Interviewer: The target is a Vibrio acyltransferase, or possibly one domain of it: MNIHKIKSLITLKLFNKLRFKSTAKVNISPFAKLRGCRIQIQGKNNTLTIEANTYLKNTCIEIVGNNCQVHIGHHVHIGDDCYLSAREAGTILSIGNHTCLSRNVKLMTSDGHDILKDGVRINQAKSIKVGQSVWITDNVTVLKGVTVGDGAILGINSTVTKSVGEKEVAVGNPAKIVTDNIEWKASLTY

The starting binder is a nanobody: EVQLVESGGGLVQPGGSLRLSCAASGVTFIVLVMGWFRQAPGKGREFVATHLDPDDPDRTNYADSVKGRFTISRDNAGNSVYLQMNSLRAEDTAVYYCLFQARGPDTWGDAKNYWGQGTQVTVSS

A model of the two together, with the target as the first chain:
């Protein structure tokens, strides 16, 4: 165990609330910055990966189930009060490199309760994939089974129930595609 | 591909018991729901019991007509589901089918339903 990994672990425990079951596989880059986050990993064979130069502020990550994964790429920014959840059996929540989540964004692979029709569950958990260089604005909820293509934008207060293509802009509840072939810039205008 | 084989059916007197078993072969992915349905002559297939979660033994659901008499259980390691049927009645006579609902290797897609071929249960004097 190298000195950088030891210092990174101390820093993580100092600035965040971490609850990891002993079977969890946790790979947080020493060059990622997590401040004020709450991370819970419960169940069996669950994995959390956070790559370098990624910043998470006051974000909740929940991995509860078996064989679930959360993977956050490099150069990702996640603002206050976001909630990232991979639950139940075998679901993956992934966020591609250079993606930005503003505030109060919710990504959930599971509804958390059974909806039954004729005794059979109809709302099985499903993975979520957010591509690279995606901009998810304030108060967006992304539901299970959604894929968001590279360079897409999810507009403020939207509920995204269906997949969004590359460089598309989706807004509303339920979200609809309103334009495409756009480019957004991470640099602040102010 | 995935194949489900039921066993344990047969002829039994009213008030008797049977234990049905169903085992899956060819499963390389997570099985989420395991369950039992039945079809009496001239009727549609009806729900009997489901076990809704590979990890929580208490997430079960039963048709009202079998509550208290039938018990579902599962063995995840063997990809098997069981139905203990007690206090059998003539109305329980049917072909019993097992159901597996599973997500394939592509975790992005919908879960699929897999059905067995059925096993006959006859409750008669």
């Amino acid at each position: 165990m190298n000195i950088h990994k030891i210092k990174s672990l101390i820093t993580l425990k100092l600035f965040n609330k971490l609850r990891f079951k002993s079977t969890a596989k946790v790979n947080i880059s020493p060059f990622a910055k997590l401040r004020g986050c709450r991370i819970q990993i419960q169940g069996k064979n669950n994995t959390l990966t956070i790559e370098a130069n990624t910043y998470l502020k006051n974000t909740c990550i929940e991995i509860v189930g078996n064989n679930c994964q959360v993977h956050i790429g490099h150069h990702v920014h996640i603002g206050d009060d976001c909630y990232l959840s991979a639950r139940e059996a075998g679901t993956i929540l992934s966020i591609g490199n250079h993606t930005c989540l503003s505030r109060n964004v919710k990504l959930m692979t599971s509804d958390g309760h059974d909806i039954l029709k004729d005794g059979v569950r109809i709302n099985q958990a499903k993975s979520i994939k957010v591509g690279q260089s995606v901009w998810i604005t304030d108060n967006v909820t992304v539901l299970k089974g959604v894929t968001v293509g590279d360079g897409a934008i999810l507009g403020i207060n939207s509920t995204v129930t269906k997949s969004v293509g590359e460089k598309e802009v989706a807004v509303g509840n339920p979200a609809k595609i309103v334009t495409d072939n756009i480019e957004w810039k991470a640099s602040l205008t102010y | 591909e995935v194949q489900l084989v039921e066993s344990g059916g047969g002829l039994v007197q009213p008030g008797g018991s049977l234990r049905l078993s169903c085992a899956a072969s060819g499963v390389t992915f997570i099985v989420l729901v395991m369950g039992w349905f039945r079809q009496a002559p001239g009727k549609g297939r009806e729900f009997v019991a489901t076990h809704l979660d590979p990890d929580d033994p208490d997430r079960t659901n039963y048709a009202d007509s079998v509550k208290g008499r039938f018990t579902i259980s599962r063995d995840n390691a063997g990809n098997s589901v069981y139905l203990q049927m007690n206090s059998l009645r003539a109305e329980d006579t049917a072909v019993y089918y097992c159901l597996f609902q599973a997500r394939g290797p592509d975790t992005w897609g919908d879960a699929k339903n897999y059905w067995g071929q059925g096993t006959q249960v006859t409750v008669s004097s």

How does it sit?

Designer: The complexes are computer models, so every structure and binding outcome is predicted, not measured. Numbering runs sequentially along each chain, not by an antibody scheme. The binder's framework and CDR2 meet the target loop from Asp114 to Arg121, with CDR2 also reaching Asn66. CDR1 touches target Ala89 and Gln124, and CDR3 runs along Gln124 to Lys129. Mutations are always in the binder, and each candidate is compared with the template, the best design so far.

Interviewer: Is glutamine 101 to tyrosine, in CDR3, an improvement or a regression?

Designer: Gln101 hydrogen-bonds to target Gln124 and the Arg121 backbone. The prediction is a large regression, with no reliable pose. A rigid ring probably cannot reproduce the amide's bonds.

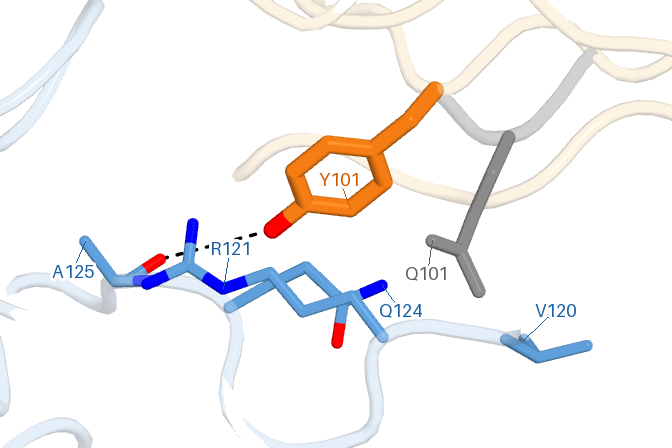
Glutamine 101 to tyrosine near target Arg121 and Gln124, with the old side chain gray, the new one orange and target residues blue. In every panel, a dashed line is a polar contact in that particular model; the discussion ignores those that don't recur across predictions.

Interviewer: Does arginine 59 to tyrosine, with arginine 103 to phenylalanine, strengthen binding?

Designer: Arg59 in CDR2 forms a salt bridge with target Asp114, though near the like-charged Arg121. Arg103 in CDR3 hydrogen-bonds to the backbone of target Ala89 and Ala125. Predicted binding gets much weaker, and the placement is uncertain. Either loss could be responsible.

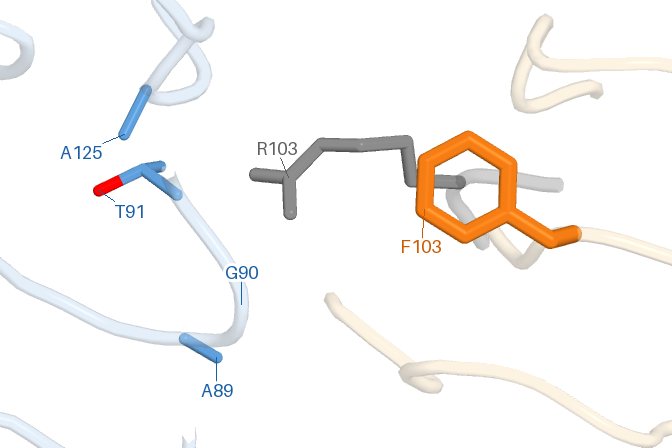
Arginine 103 to phenylalanine, overlaid on the template's pose, near target Ala89 and Ala125.

Interviewer: Does arginine 59 to serine, with glycine 109 to arginine, retain, exceed or fall short of the template's binding?

Designer: Arg59 pairs with target Asp114, while Gly109 in CDR3 has no steady contact. The candidate is predicted to fall far short, without a dependable pose. Serine cannot make the salt bridge, but replacing glycine might also strain the loop.

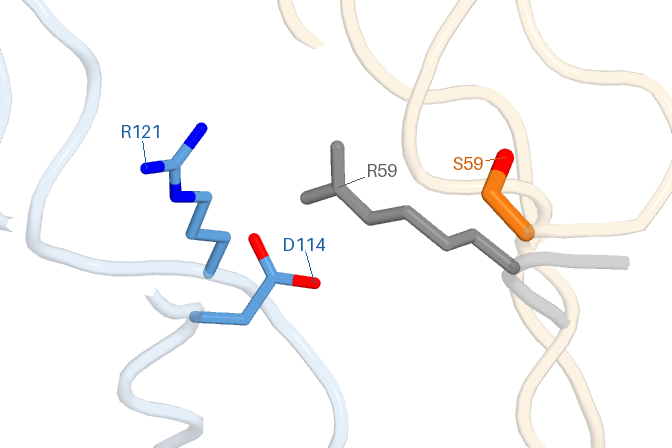
Arginine 59 to serine near target Asp114 and Arg121.

Interviewer: Is arginine 103 to glutamine, with tryptophan 108 to glutamate, harmful or helpful?

Designer: Arg103 bonds to the target backbone, and Trp108 in CDR3 lies against target Ser127, Ile128 and Lys129. Harmful, the predictions suggest. No trustworthy pose emerges, so contacts cannot apportion the blame.

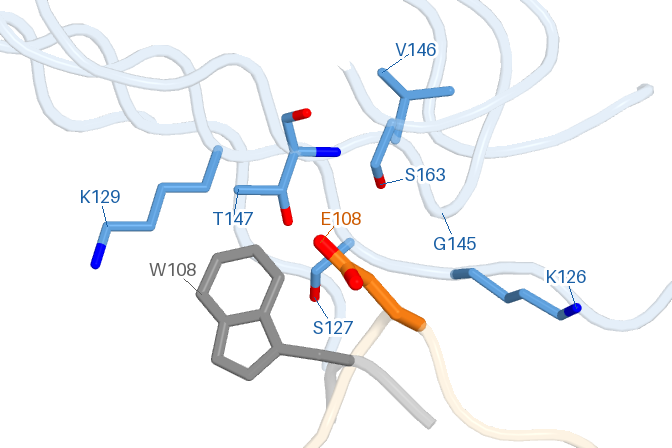
Tryptophan 108 to glutamate, overlaid on the template's pose, near target Ser127 and Lys129.

Interviewer: Could aspartate 55 to tyrosine, in CDR2, give a tighter hold?

Designer: Asp55 touches and hydrogen-bonds to target Asn66. Yes, the predicted hold is tighter. Tyr55 rests against target Asn66 and Ala89 and hydrogen-bonds to Asn67. The ring's extra coverage apparently outweighs a lost bond between the binder's Thr107 backbone and target Ser127. This becomes the template.

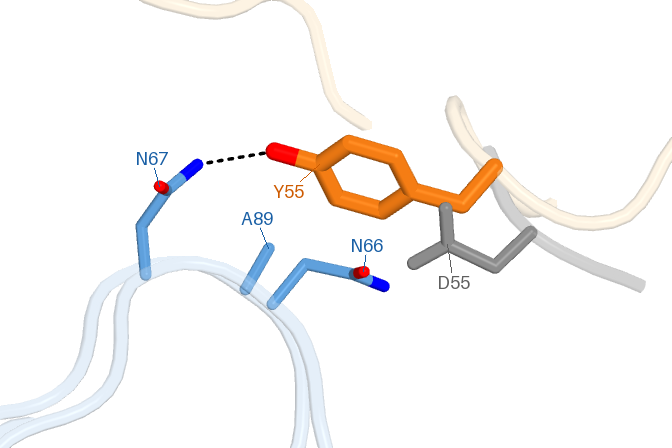
Aspartate 55 to tyrosine near target Asn66, Asn67 and Ala89.

Interviewer: Is leucine 32 to phenylalanine, with arginine 59 to glycine, a step forward or back?

Designer: Leu32 in CDR1 leans on target Gln124, and Arg59 pairs with Asp114. A long step back is predicted, with no settled pose. Crowding by the ring or the missing salt bridge could explain it.

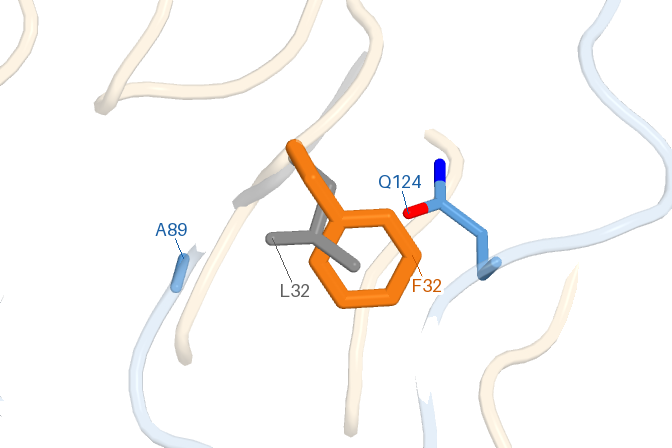
Leucine 32 to phenylalanine, overlaid on the template's pose, near target Ala89 and Gln124.

Interviewer: Does leucine 32 to glutamate, with arginine 59 to threonine, strengthen binding?

Designer: The same target contacts, Gln124 and Asp114, are involved. Modelled binding is far weaker, and the pose is unreliable. Burying a charge at 32 may be costly, but its effect cannot be separated from losing Arg59.

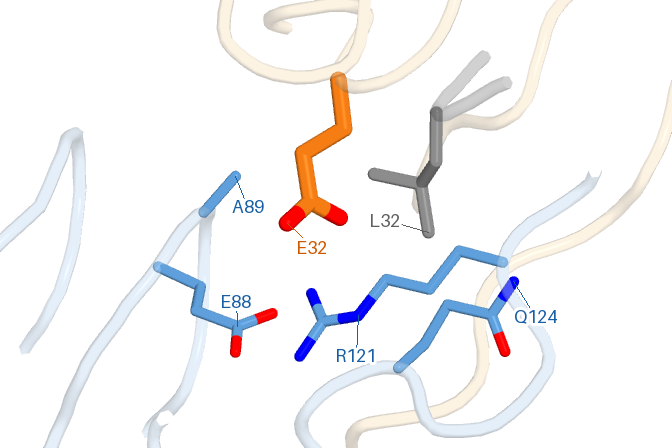
Leucine 32 to glutamate near target Glu88, Ala89 and Gln124.

Interviewer: How does arginine 103 to asparagine, with proline 105 to threonine, measure up?

Designer: Arg103 links the target backbone at Ala89 and Ala125, while Pro105 in CDR3 makes no lasting contact. Predicted binding falls short. Asn103 keeps only the Ala125 bond, and Thr105 gains no steady partner. Asparagine seems too short to span both, though losing proline may also matter.

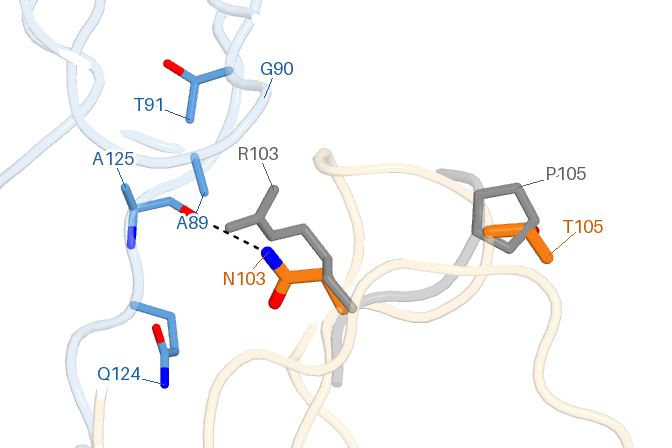
Arginine 103 to asparagine and proline 105 to threonine near target Ala89 and Ala125.

Interviewer: Does glutamine 101 to threonine help or harm?

Designer: Gln101 bonds to target Gln124 and the Arg121 backbone. The model says it harms. Thr101 only grazes Gln124, although binder Thr107 recovers its bond to target Ser127. Threonine is polar but probably lacks the reach.

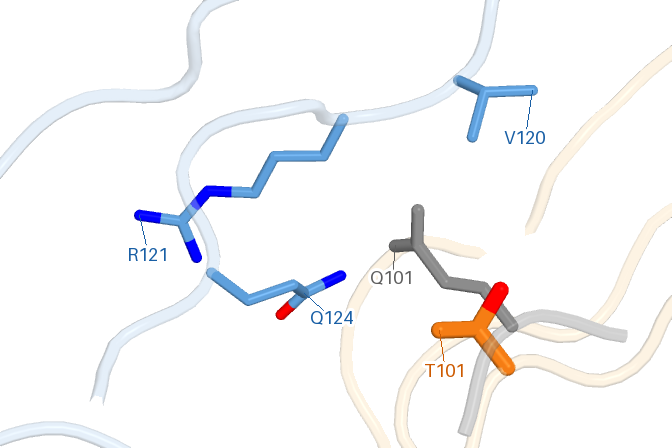
Glutamine 101 to threonine near target Arg121 and Gln124.

Interviewer: Could glutamine 101 to tyrosine tighten the hold now that Tyr55 is present?

Designer: Gln101 has the same two partners. No, the predicted hold is again far looser, with no clear pose. With threonine's result, this suggests glutamine's length and amide both suit the spot.

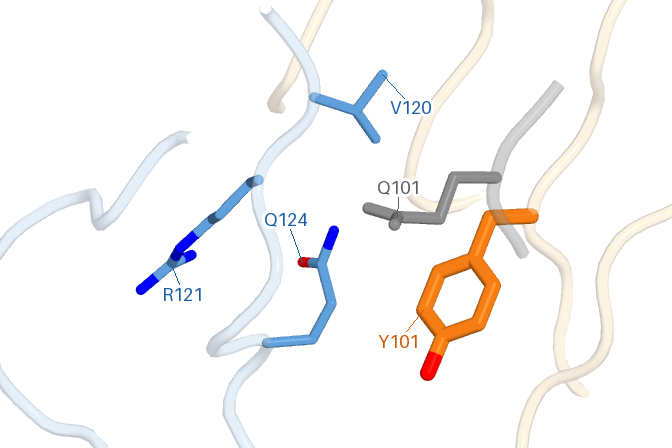
Glutamine 101 to tyrosine near target Val120, Arg121 and Gln124.

Interviewer: Is tyrosine 55 to alanine, with alanine 111 to valine, an improvement or a regression?

Designer: Tyr55 contacts target Asn66, Asn67 and Ala89, while Ala111 in CDR3 just brushes Gln124. A large regression is predicted, with no convincing pose. Removing the ring is a plausible cause, though valine may contribute.

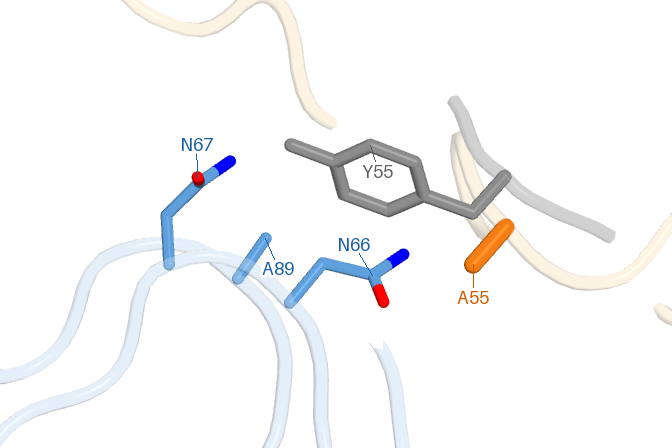
Tyrosine 55 to alanine near target Asn66, Asn67 and Ala89.

Interviewer: Does leucine 52 to lysine, with arginine 103 to valine, make binding stronger?

Designer: Leu52 in CDR2 sits against target Leu116, and Arg103 bonds to the target backbone. Computed binding is much weaker, and the placement is doubtful. Lysine puts charge at a hydrophobic contact and valine's side chain cannot hydrogen-bond, so either might be the cause.

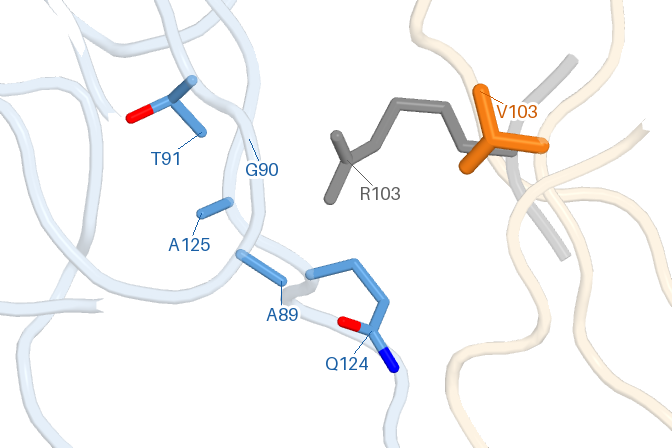
Arginine 103 to valine, overlaid on the template's pose, near target Ala89 and Ala125.

Interviewer: Does leucine 32 to asparagine alone match, exceed or trail the template?

Designer: Leu32 rests on target Gln124. The candidate trails badly in the predictions, lacking a reliable pose. Since nothing else changes, leucine itself matters, probably through a snug nonpolar fit, even against a polar partner.

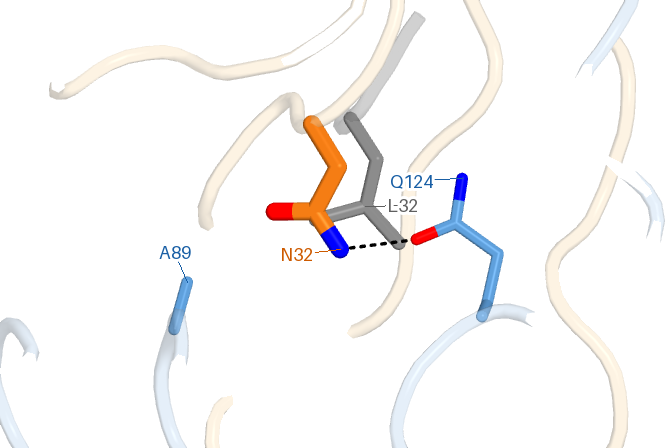
Leucine 32 to asparagine near target Ala89 and Gln124.

Interviewer: Is tyrosine 55 to serine helpful or harmful?

Designer: Tyr55 covers target Asn66 and Ala89 and bonds to Asn67. Very harmful, by prediction, with no stable placement. A hydroxyl apparently isn't enough without the ring's bulk and reach.

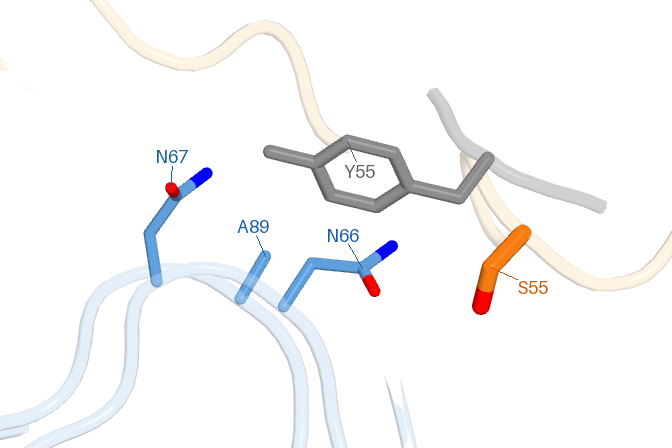
Tyrosine 55 to serine near target Asn66, Asn67 and Ala89.

Interviewer: Could aspartate 110 to arginine, in CDR3, tighten the grip?

Designer: Asp110 forms a salt bridge with target Lys126. No, a looser grip is expected. Arg110 finds no steady partner, probably because reversing the charge turns attraction into repulsion.

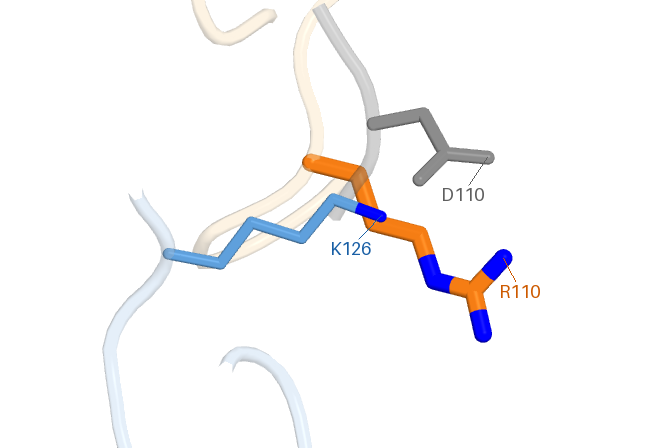
Aspartate 110 to arginine near target Lys126.

Interviewer: Is tryptophan 108 to threonine a gain or a loss?

Designer: Trp108 lies across target Ser127, Ile128 and Lys129. It is a predicted gain. Thr108 keeps Ser127 and Lys129 and trades Ile128 for Gly145. A compact, uncharged side chain may let the loop settle closer. This becomes the template.

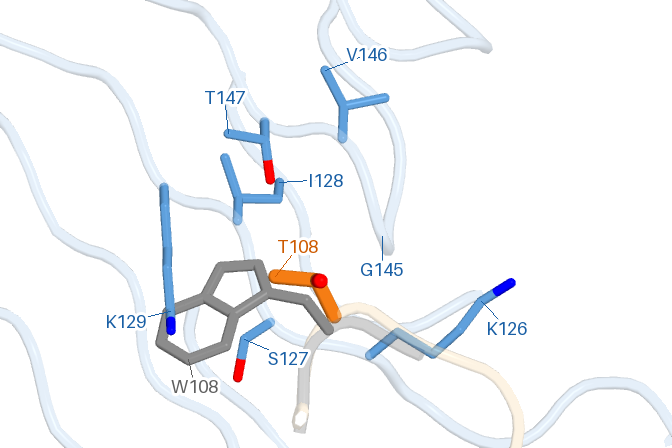
Tryptophan 108 to threonine near target Ser127, Lys129 and Gly145.

Interviewer: Does valine 33 to threonine, with alanine 111 to proline, strengthen binding?

Designer: Val33 in CDR1 and Ala111 both only skim target Gln124. Yes, predicted binding strengthens. Thr33 hydrogen-bonds to Gln124, Pro111 presses against it, and binder Leu52 gains contact with target Asp114. Meanwhile binder Leu99 leaves target Val120, and Gln101 loses its Arg121 bond and its packing against Gln124. Enclosing Gln124 from new directions may outweigh that, but neither mutation can be credited alone. Both join the template.

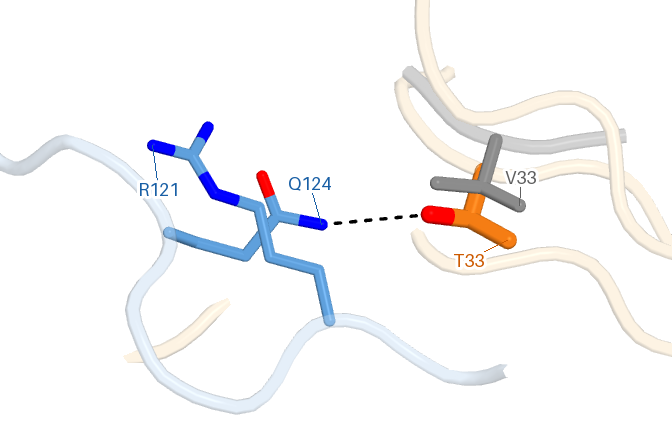
Valine 33 to threonine near target Arg121 and Gln124.

Interviewer: Does arginine 103 to leucine retain, exceed or fall short of that binding?

Designer: Arg103 still bonds to the backbone of target Ala89 and Ala125. The prediction falls short. Leu103 touches target Gly90 but makes neither bond. Like the earlier replacements, it suggests this spot needs arginine's long reach and multiple hydrogen-bond donors.

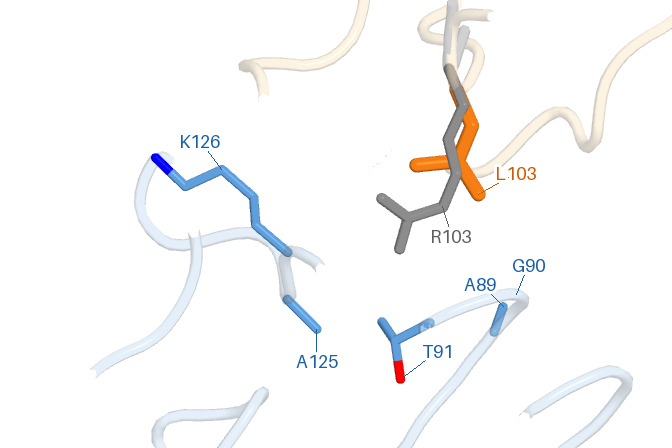
Arginine 103 to leucine near target Ala89, Gly90 and Ala125.

Interviewer: Which design is best overall?

Designer: The one carrying Thr33, Tyr55, Thr108 and Pro111, predicted to bind far better than the start, with a confidently modelled interface: EVQLVESGGGLVQPGGSLRLSCAASGVTFIVLTMGWFRQAPGKGREFVATHLDPYDPDRTNYADSVKGRFTISRDNAGNSVYLQMNSLRAEDTAVYYCLFQARGPDTTGDPKNYWGQGTQVTVSS

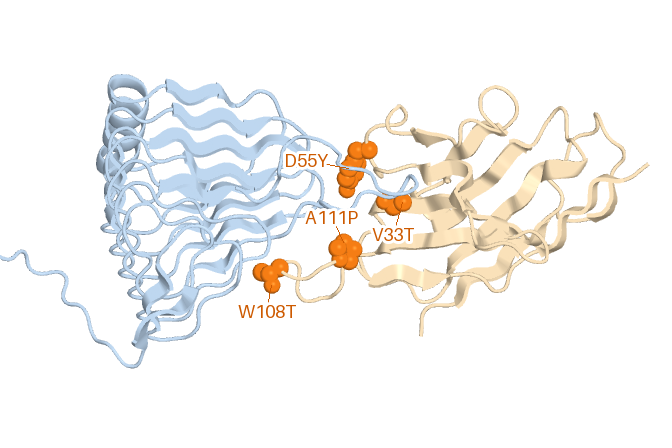
The final complex, target pale blue and binder pale orange, with side chains that differ from the start as orange spheres.

Interviewer: What does this target want from a binder?

Designer: The predictions favor surrounding target Gln124 with nonpolar Leu32 and hydrogen-bonding Gln101, plus Thr33 and Pro111 as a pair. They favor tyrosine at 55 for the target's Asn66, Asn67 and Ala89 patch, arginine at 103 for its backbone, aspartate at 110 opposite its Lys126, and compact threonine at 108, beside Thr107's bonds to target Ser127.

Binder Arg59 and Leu52, facing target Asp114 and Leu116, look worth keeping, though neither is changed alone. Framework Phe37 and Phe47 cover target Asp118 to Val120, but are untested. The predictions argue against small side chains at 55, asparagine at 32, tyrosine or threonine at 101, positive charge at 110, and trading Arg103's hydrogen bonds for hydrophobic contact.